The target is a C-type lysozyme inhibitor domain-containing protein from unclassified Alphaproteobacteria, possibly just one domain of it: MIEKFVFKFFVVLTTTFFLSSCEKFKRFGQEKYLCSENKLSINQIDIIKTNSIKKAYMVIEGQEVPIQIESIDKNEILLFSNNFKIKINKNNNEVSISDENKIHFLKCESETFNM

The starting design is a helical minibinder of 78 residues: MDELIKMLEEARAEFKRQNASPGMQSVAMMLLHMARDEKEGQPYSLEELFEDLLEEAEDNPEVREFVLYVKIQYLLNQ

Predicted complex (target, then binder):
Amino acid sequence: MIEKFVFKFFVVLTTTFFLSSCEKFKRFGQEKYLCSENKLSINQIDIIKTNSIKKAYMVIEGQEVPIQIESIDKNEILLFSNNFKIKINKNNNEVSISDENKIHFLKCESETFNM
Amino acid sequence: MDELIKMLEEARAEFKRQNASPGMQSVAMMLLHMARDEKEGQPYSLEELFEDLLEEAEDNPEVREFVLYVKIQYLLNQ
């Protein structure tokens, strides 16, 4: 009798922990970084995601160009293409773009939308 | 596919002009870029995106209606 009660209590606790893990599933969202005029003519960076799909895009010289996502975490976003890497600091919206020779810093403002 | 992309380009421009909701503008952007990626042979399909969007826009009927319309056009043009 006591063993069955302890087993049921343990199962309930385990189920509760699994339910808390369901908060990891994210809904559709967009993080838009609108950048001030700069020498690279990069005006905007977008990260758009659903539960299962993540894509990033950059507007450069008026052209929307796909870029690859290396990583996204709480504090930073790392993006890359064949020629350069992009680092976005989510705490201060500082954006750096680097190639083999130079690092450029952009001032951008973030806009976020979540469904 | 070219017809779908043209439709999505026009919808995105119209949503910007009329200051449509953030959901409409963001979804139109993602649909357009995924359609272009599929046309260029990327391993995605728009069908996976439609499934995610319809589930994730459950509380946004205008976005759901737009996604359904795009999905119907996609399926009719295959």
């Amino acid at each position: 009798m006591i063993e069955k009660f302890v087993f049921k209590f343990f199962v309930v606790l385990t189920t509760t922990f699994f339910l808390s893990s369901c908060e990891k599933f994210k809904r559709f969202g967009q993080e838009k970084y609108l950048c001030s005029e700069n020498k690279l003519s990069i005006n905007q960076i977008d990260i758009i995601k659903t539960n299962s799909i993540k894509k990033a895009y950059m507007v450069i010289e008026g052209q929307e160009v796909p870029i690859q996502i290396e990583s996204i975490d709480k504090n930073e976003i790392l993006l890359f293409s064949n020629n350069f890497k992009i680092k976005i600091n989510k705490n201060n919206n500082e954006v750096s773009i680097s190639d083999e020779n130079k690092i450029h810093f952009l001032k951008c403002e973030s806009e976020t939308f979540n469904m | 596919m070219d017809e779908l992309i043209k439709m999505l380009e026009e919808a995105r421009a119209e949503f910007k002009r009329q200051n449509a909701s953030p959901g409409m503008q963001s979804v139109a952007m993602m649909l357009l870029h995924m359609a272009r990626d599929e046309k260029e042979g990327q391993p995605y399909s728009l069908e996976e995106l439609f499934e995610d969007l319809l589930e994730e826009a459950e509380d946004n009927p205008e976005v759901r209606e737009f996604v359904l319309y795009v999905k119907i056009q996609y399926l009719l043009n295959q």

The site lies mostly on the target's strands. It offers hydrophobic and aromatic side chains (F28, I48, Y57, F113, M115) among polar and charged ones (R27, Q30, D46, K55, E64), next to a loop running from T50 to I53. The binder meets it mainly with helices 2 and 3.

None of these binders has been made or assayed, so every structure and binding effect here is a prediction. In each round, a script makes one or more replacements in the parent sequence, meaning the best design so far, and the variant is compared with that parent.

Q: Round 1 makes the replacement R36F in the binder's helix 2. What happens?

A: The variant is predicted to bind more tightly, and it becomes the parent sequence. Neither the arginine nor the phenylalanine keeps a steady contact with the target. Elsewhere, the target's F28 gains a contact with binder E56 and loses one with binder M30. The contacts offer no clear explanation for the gain.

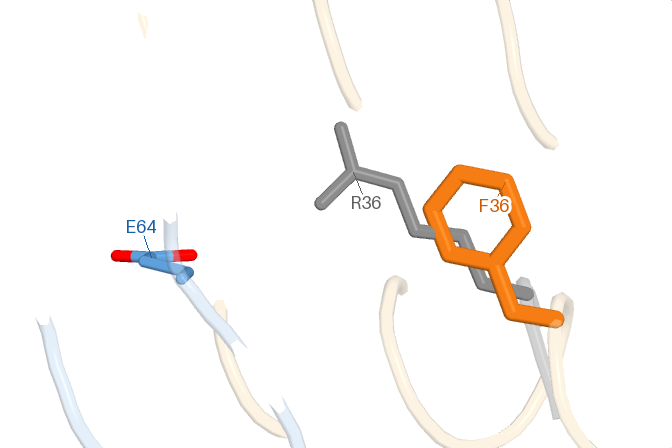
R36F and the target's E64, with the old side chain in gray, the new one in orange and target residues in blue. Dashes in these pictures mark polar contacts in a single prediction; only those that persist from model to model count as bonds in the text.

Q: How does S26Q+H33P+L53F fare in round 2?

A: It is predicted to be severely damaging, and the parent sequence stays. The variant has no reliable placement on the target. In the parent, S26 and H33 in helix 2 hydrogen-bond to the target's Q30 and E64, and H33 also rests against target Y57. Both S26 and helix 3's L53 touch target F28. Proline tends to disrupt helices, which makes H33P a suspect, but the two bulkier side chains could also crowd the interface.

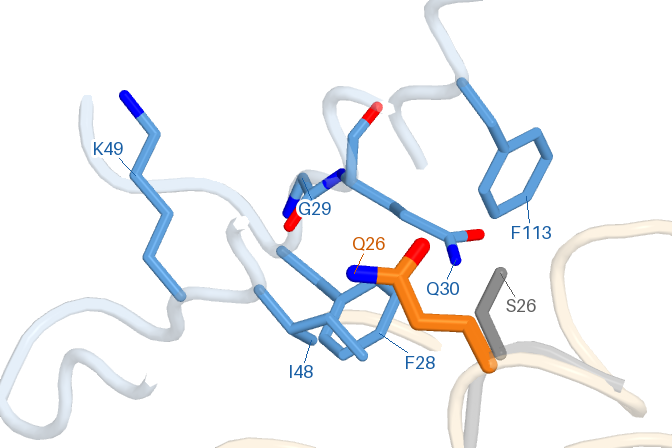
S26Q, with the variant laid onto the parent's pose near target F28, Q30 and F113.

Q: Round 3 combines G23N+E56A+N60Y, in helix 2, helix 3 and the loop that follows. What is the effect?

A: Predicted affinity is higher, and all three replacements are carried forward. Binder G23 only grazed the target's F113, whereas N23 lies against target M115. Binder Y60 keeps the contact that N60 had with M115, now using an aromatic ring, a good partner for methionine.

Binder E56 touched the target's R27, F28, T50 and N51 and hydrogen-bonded to F28 and N51, while A56 retains only R27. Meanwhile, binder E55 gains a salt bridge to R27, and binder M29 reaches target E64. Better packing around M115 may outweigh the lost bonds, though no replacement can be credited on its own.

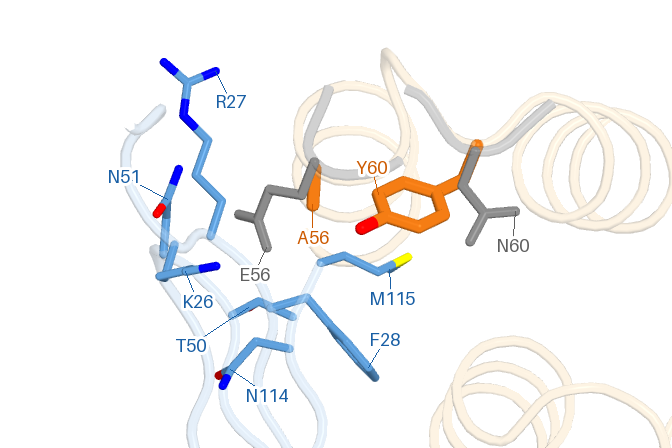
E56A+N60Y, shown with target R27, F28, T50, N51 and M115.

Q: What comes of D37E, in helix 2, in round 4?

A: This is a better predicted binder and the new parent sequence. Both acids form a salt bridge with the target's K55. Glutamate is one methylene longer and is generally more comfortable in a helix, so it may reach the lysine with less strain.

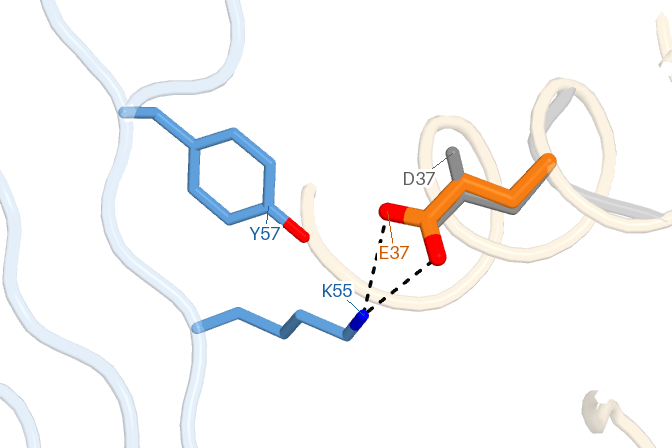
D37E beside target K55 and Y57, with the old binder laid onto the new pose.

Q: Round 5 changes three helices with R12Y+M34Q+L49A. How does it compare?

A: The variant is predicted to bind far more weakly, with no dependable pose, and it is dropped. In the parent, R12 forms a salt bridge with the target's E64, M34 lies against target I53 and K55, and L49 also touches I53. Tyrosine lacks the charge, glutamine is more polar and alanine is much smaller. Any of these changes, or their sum, could be responsible.

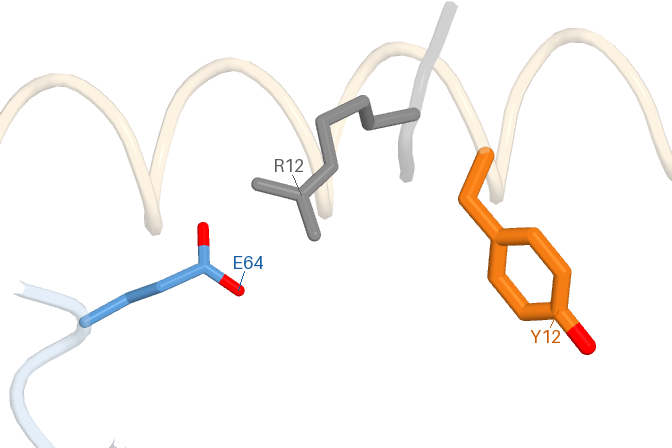
R12Y and target E64, with the variant laid onto the parent's pose.

Q: And D52M, in helix 3, in round 6?

A: Predicted affinity is much lower, so the parent sequence is kept. Binder D52 hydrogen-bonds to the target's T50 and S52, including the backbone of S52. Methionine is a poor substitute for a carboxylate among these hydroxyl and backbone groups, which probably explains why the variant finds no convincing pose.

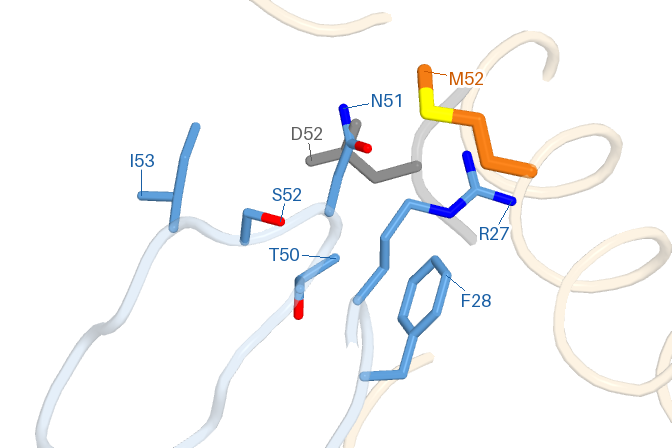
D52M beside the target loop of T50, N51, S52 and I53.

Q: Round 7 tries D59E in the loop after helix 3. Does it matter?

A: The replacement is predicted to be tolerated, with no clear gain, and it is not adopted. Neither acid has a lasting contact with the target and the charge is unchanged, so the extra length seems to have little to act on.

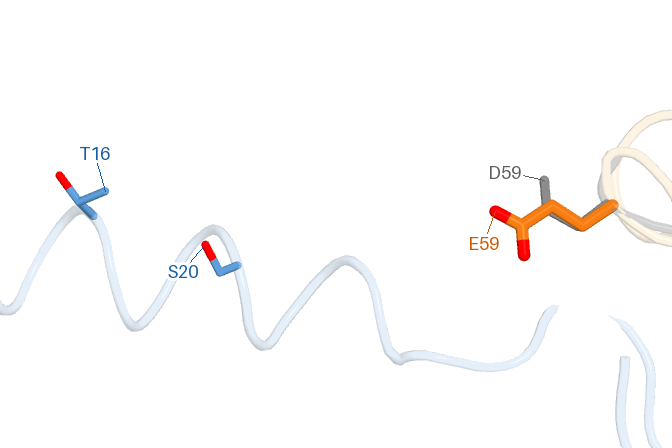
D59E, shown with target T16 and S20.

Q: What does M29Y+E48Q do in round 8?

A: The pair is predicted to improve binding and joins the parent sequence. In helix 2, Y29 keeps the methionine's contacts with the target's D46, I48, Y57 and E64, and adds a hydrogen bond to D46. In helix 3, Q48 still touches target I53, as E48 did, and forms a hydrogen bond to target S52 that the parent lacked. A ring plausibly suits the surface around I48 and Y57, and an amide suits the polar loop, but their shares of the gain are unknown.

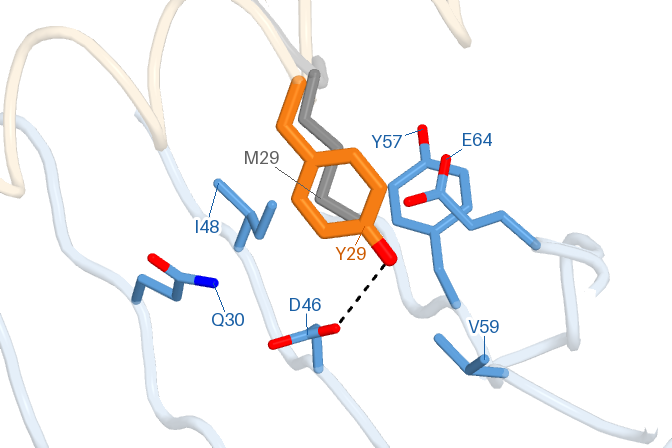
M29Y among target D46, I48, Y57 and E64.

Q: Round 9 returns to helix 2 with N23I. What is the result?

A: Predicted affinity is about the same, and N23 stays. The asparagine touches only the target's M115, while isoleucine also reaches target F28, F113 and N114. Binder E37 additionally settles against target K55. A hydrophobic side chain looks well matched to this patch, yet the wider contact brings no clear predicted benefit.

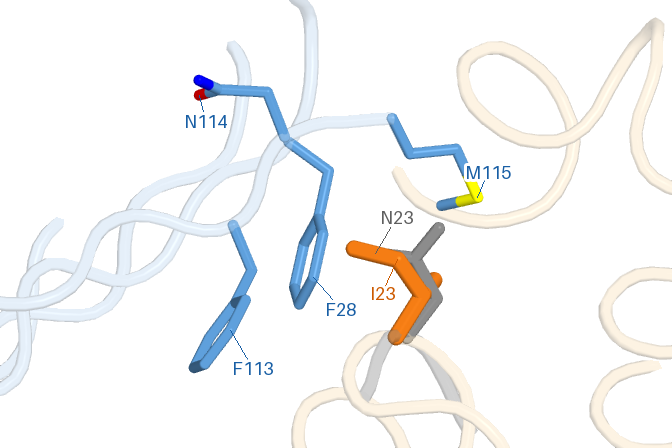
N23I with target F28, F113, N114 and M115.

Q: How does the binder respond to E37Q in round 10?

A: It is predicted to bind more weakly, so E37 is retained. The salt bridge to the target's K55 becomes a hydrogen bond. Glutamine has nearly the same size and shape as glutamate, which points to the missing negative charge as the cause.

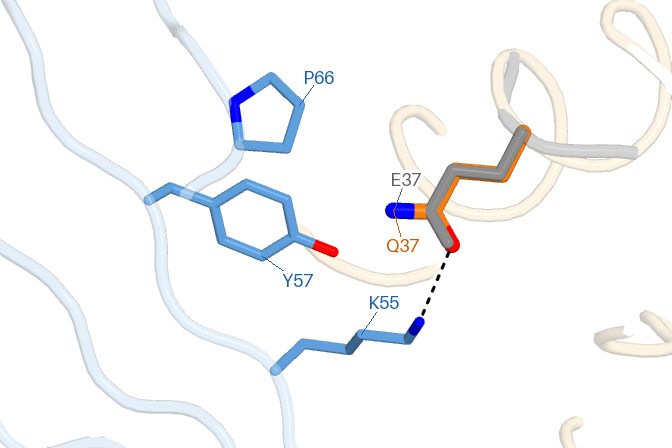
E37Q near target K55, Y57 and P66.

Q: Round 11 pairs E37L+A57G, in helices 2 and 3. What follows?

A: This is a far poorer predicted binder, with no trustworthy pose, and it is set aside. Leucine cannot replace the salt bridge from binder E37 to the target's K55. Glycine removes the methyl group that binder A57 rests against target M115, and it may loosen the helix. This round alone cannot separate the two effects.

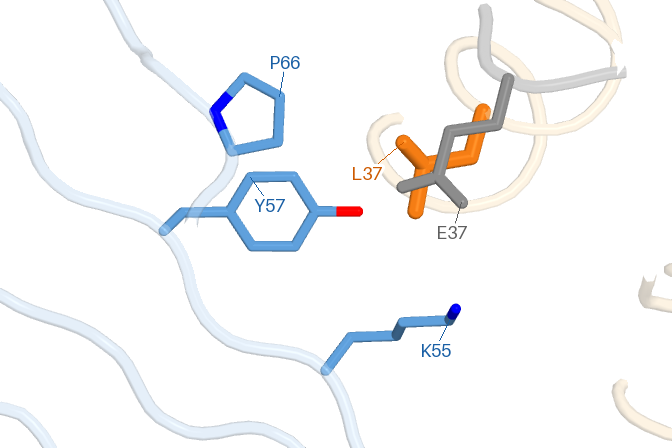
E37L, shown with target K55, Y57 and P66.

Q: What about H33V, in helix 2, in round 12?

A: It is predicted to impair binding greatly, and the parent sequence stands. Binder H33 lies against the target's Y57 and E64 and hydrogen-bonds to E64, whereas valine holds no steady contact. The binder also shifts. Its Q48 now touches target S52 without hydrogen-bonding to it, and its E55 loses a hydrogen bond to target N51. The histidine's reach and polar ring appear to help position the whole binder, which would also fit the result with H33P in round 2.

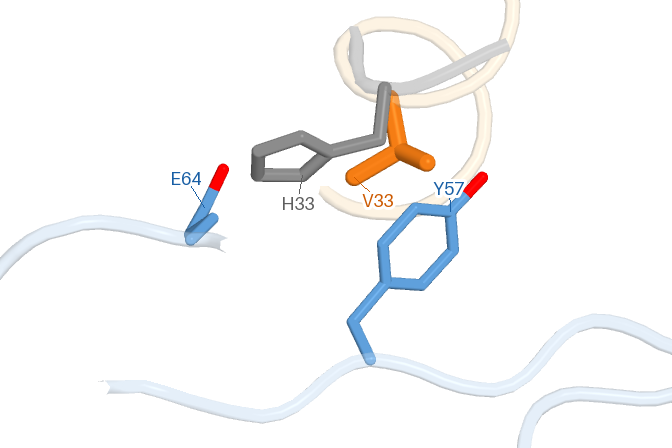
H33V beside target Y57 and E64, with the old binder laid onto the new pose.

Q: Round 13 makes D52E in helix 3. How does that turn out?

A: Predicted binding is essentially unchanged, and D52 remains. Binder E52 preserves the hydrogen bonds to the target's T50 and S52 and also reaches the backbone of target N51, while binder E55 loses its bond to N51. Taken with D52M, this suggests that the loop needs a good hydrogen-bond acceptor here and can accommodate either length of acid.

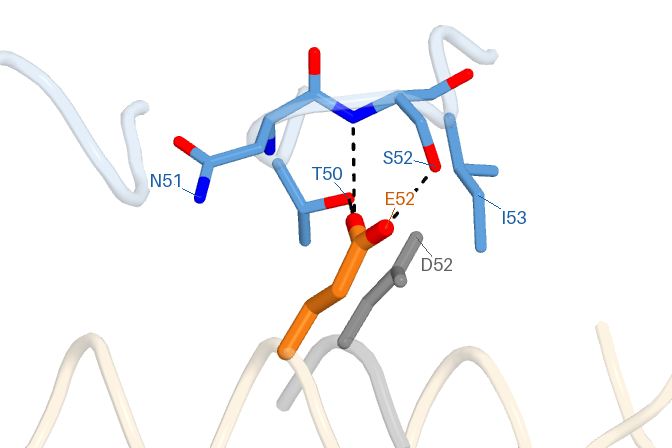
D52E with target T50, N51, S52 and I53.

Q: What is the effect of Q18E+Y29F+Q42L in round 14?

A: The combination is predicted to be tolerated but no better, so the parent sequence is unchanged. Binder positions 18, in helix 1, and 42, in a loop, have no steady target contact before or after. Binder F29 loses the tyrosine's contact and hydrogen bond with the target's D46 but stays against target I48, Y57 and E64. The hydroxyl seems dispensable, unless the other replacements mask its loss.

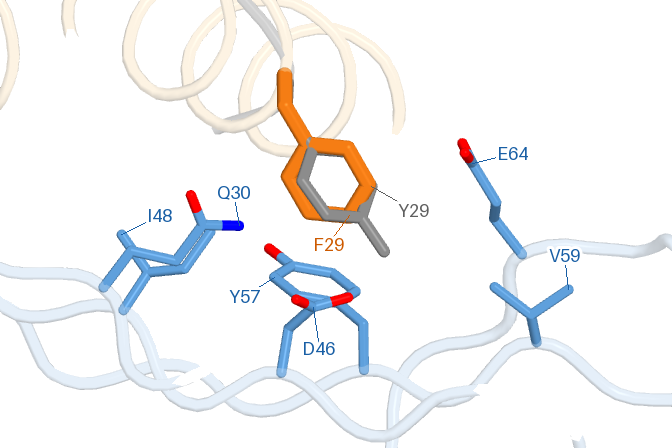
Y29F among target D46, I48, Y57 and E64.

Q: Round 15 tests E37L by itself. What happens?

A: Predicted affinity is far lower, no reliable pose emerges, and the variant is discarded. Removing the acid that pairs with the target's K55 in favor of leucine is therefore enough to reproduce the outcome of round 11, leaving the effect of A57G unknown. The predictions at binder position 37 rank glutamate above both aspartate and glutamine, with leucine well behind. That order suggests the lysine wants an opposite charge at the right distance, with a neutral hydrogen bond as a partial substitute.

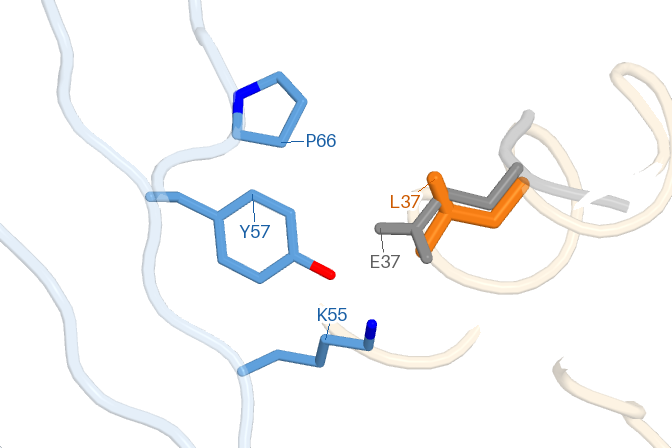
E37L as a single replacement, near target K55, Y57 and P66.

Q: Round 16 puts S26G+Y29F+M30F into helix 2. How does it fare?

A: The set is predicted to be advantageous, and it becomes the parent sequence. Binder S26 touched the target's F28 and hydrogen-bonded to target Q30. G26 only brushes them, but the backbone of binder P22 now bonds to Q30. Binder F29 again gives up target D46 and keeps I48, Y57 and E64.

Binder F30 meets the same target residues as the methionine did: I48, T50, I53 and K55. Binder Q48 and D52 also gain packing against target S52. The larger, stiffer ring at position 30 may fill its space better, and glycine may let the helix sit closer, though neither idea is tested separately.

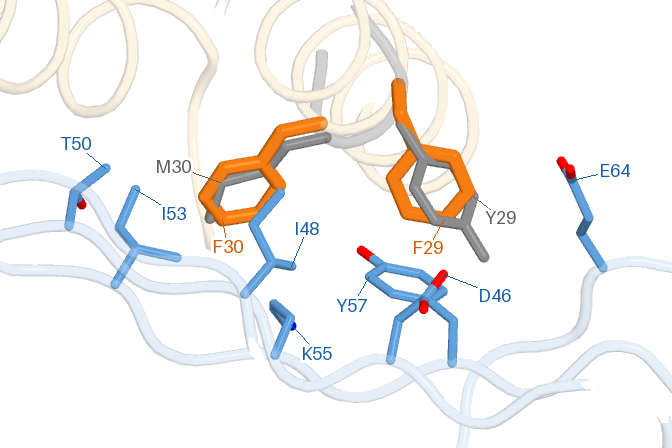
Y29F+M30F, shown with target I48, T50, I53, K55, Y57 and E64.

The round 16 design is the best overall, a far better predicted binder than the start, with a confidently modelled interface. It carries G23N+S26G+M29F+M30F+R36F+D37E+E48Q+E56A+N60Y.

Its sequence is: MDELIKMLEEARAEFKRQNASPNMQGVAFFLLHMAFEEKEGQPYSLEQLFEDLLEAAEDYPEVREFVLYVKIQYLLNQ

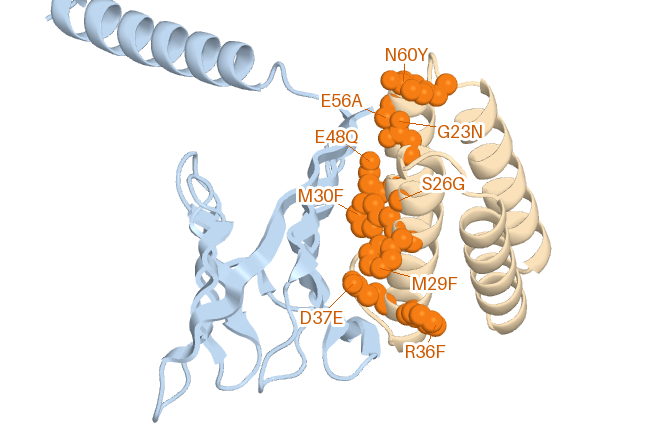
The final complex, with the target in pale blue, the binder in pale orange and side chains that differ from the start as orange spheres.

So what does this target want? The predictions most clearly favor three polar anchors on the binder: glutamate at 37 for the target's K55, histidine at 33 for target Y57 and E64, and an acid at 52 for target T50 and S52. Putting a hydrophobic residue at any of them is predicted to be very damaging, and even the neutral amide at 37 lowers predicted affinity.

Around those anchors, the predictions favor aromatic rings at binder positions 29 and 30 over the target's I48, glutamine at 48 beside the target's loop, and N23 and Y60 against target M115, though all of these arrived in combinations. Binder R12, paired with target E64, and binder M34 and L49, against target I53, are best kept on the similarly shared evidence of round 5. Proline in the middle of helix 2 is best avoided, as is choosing a side chain just because it touches more of the target: isoleucine at 23 does that with no clear predicted gain.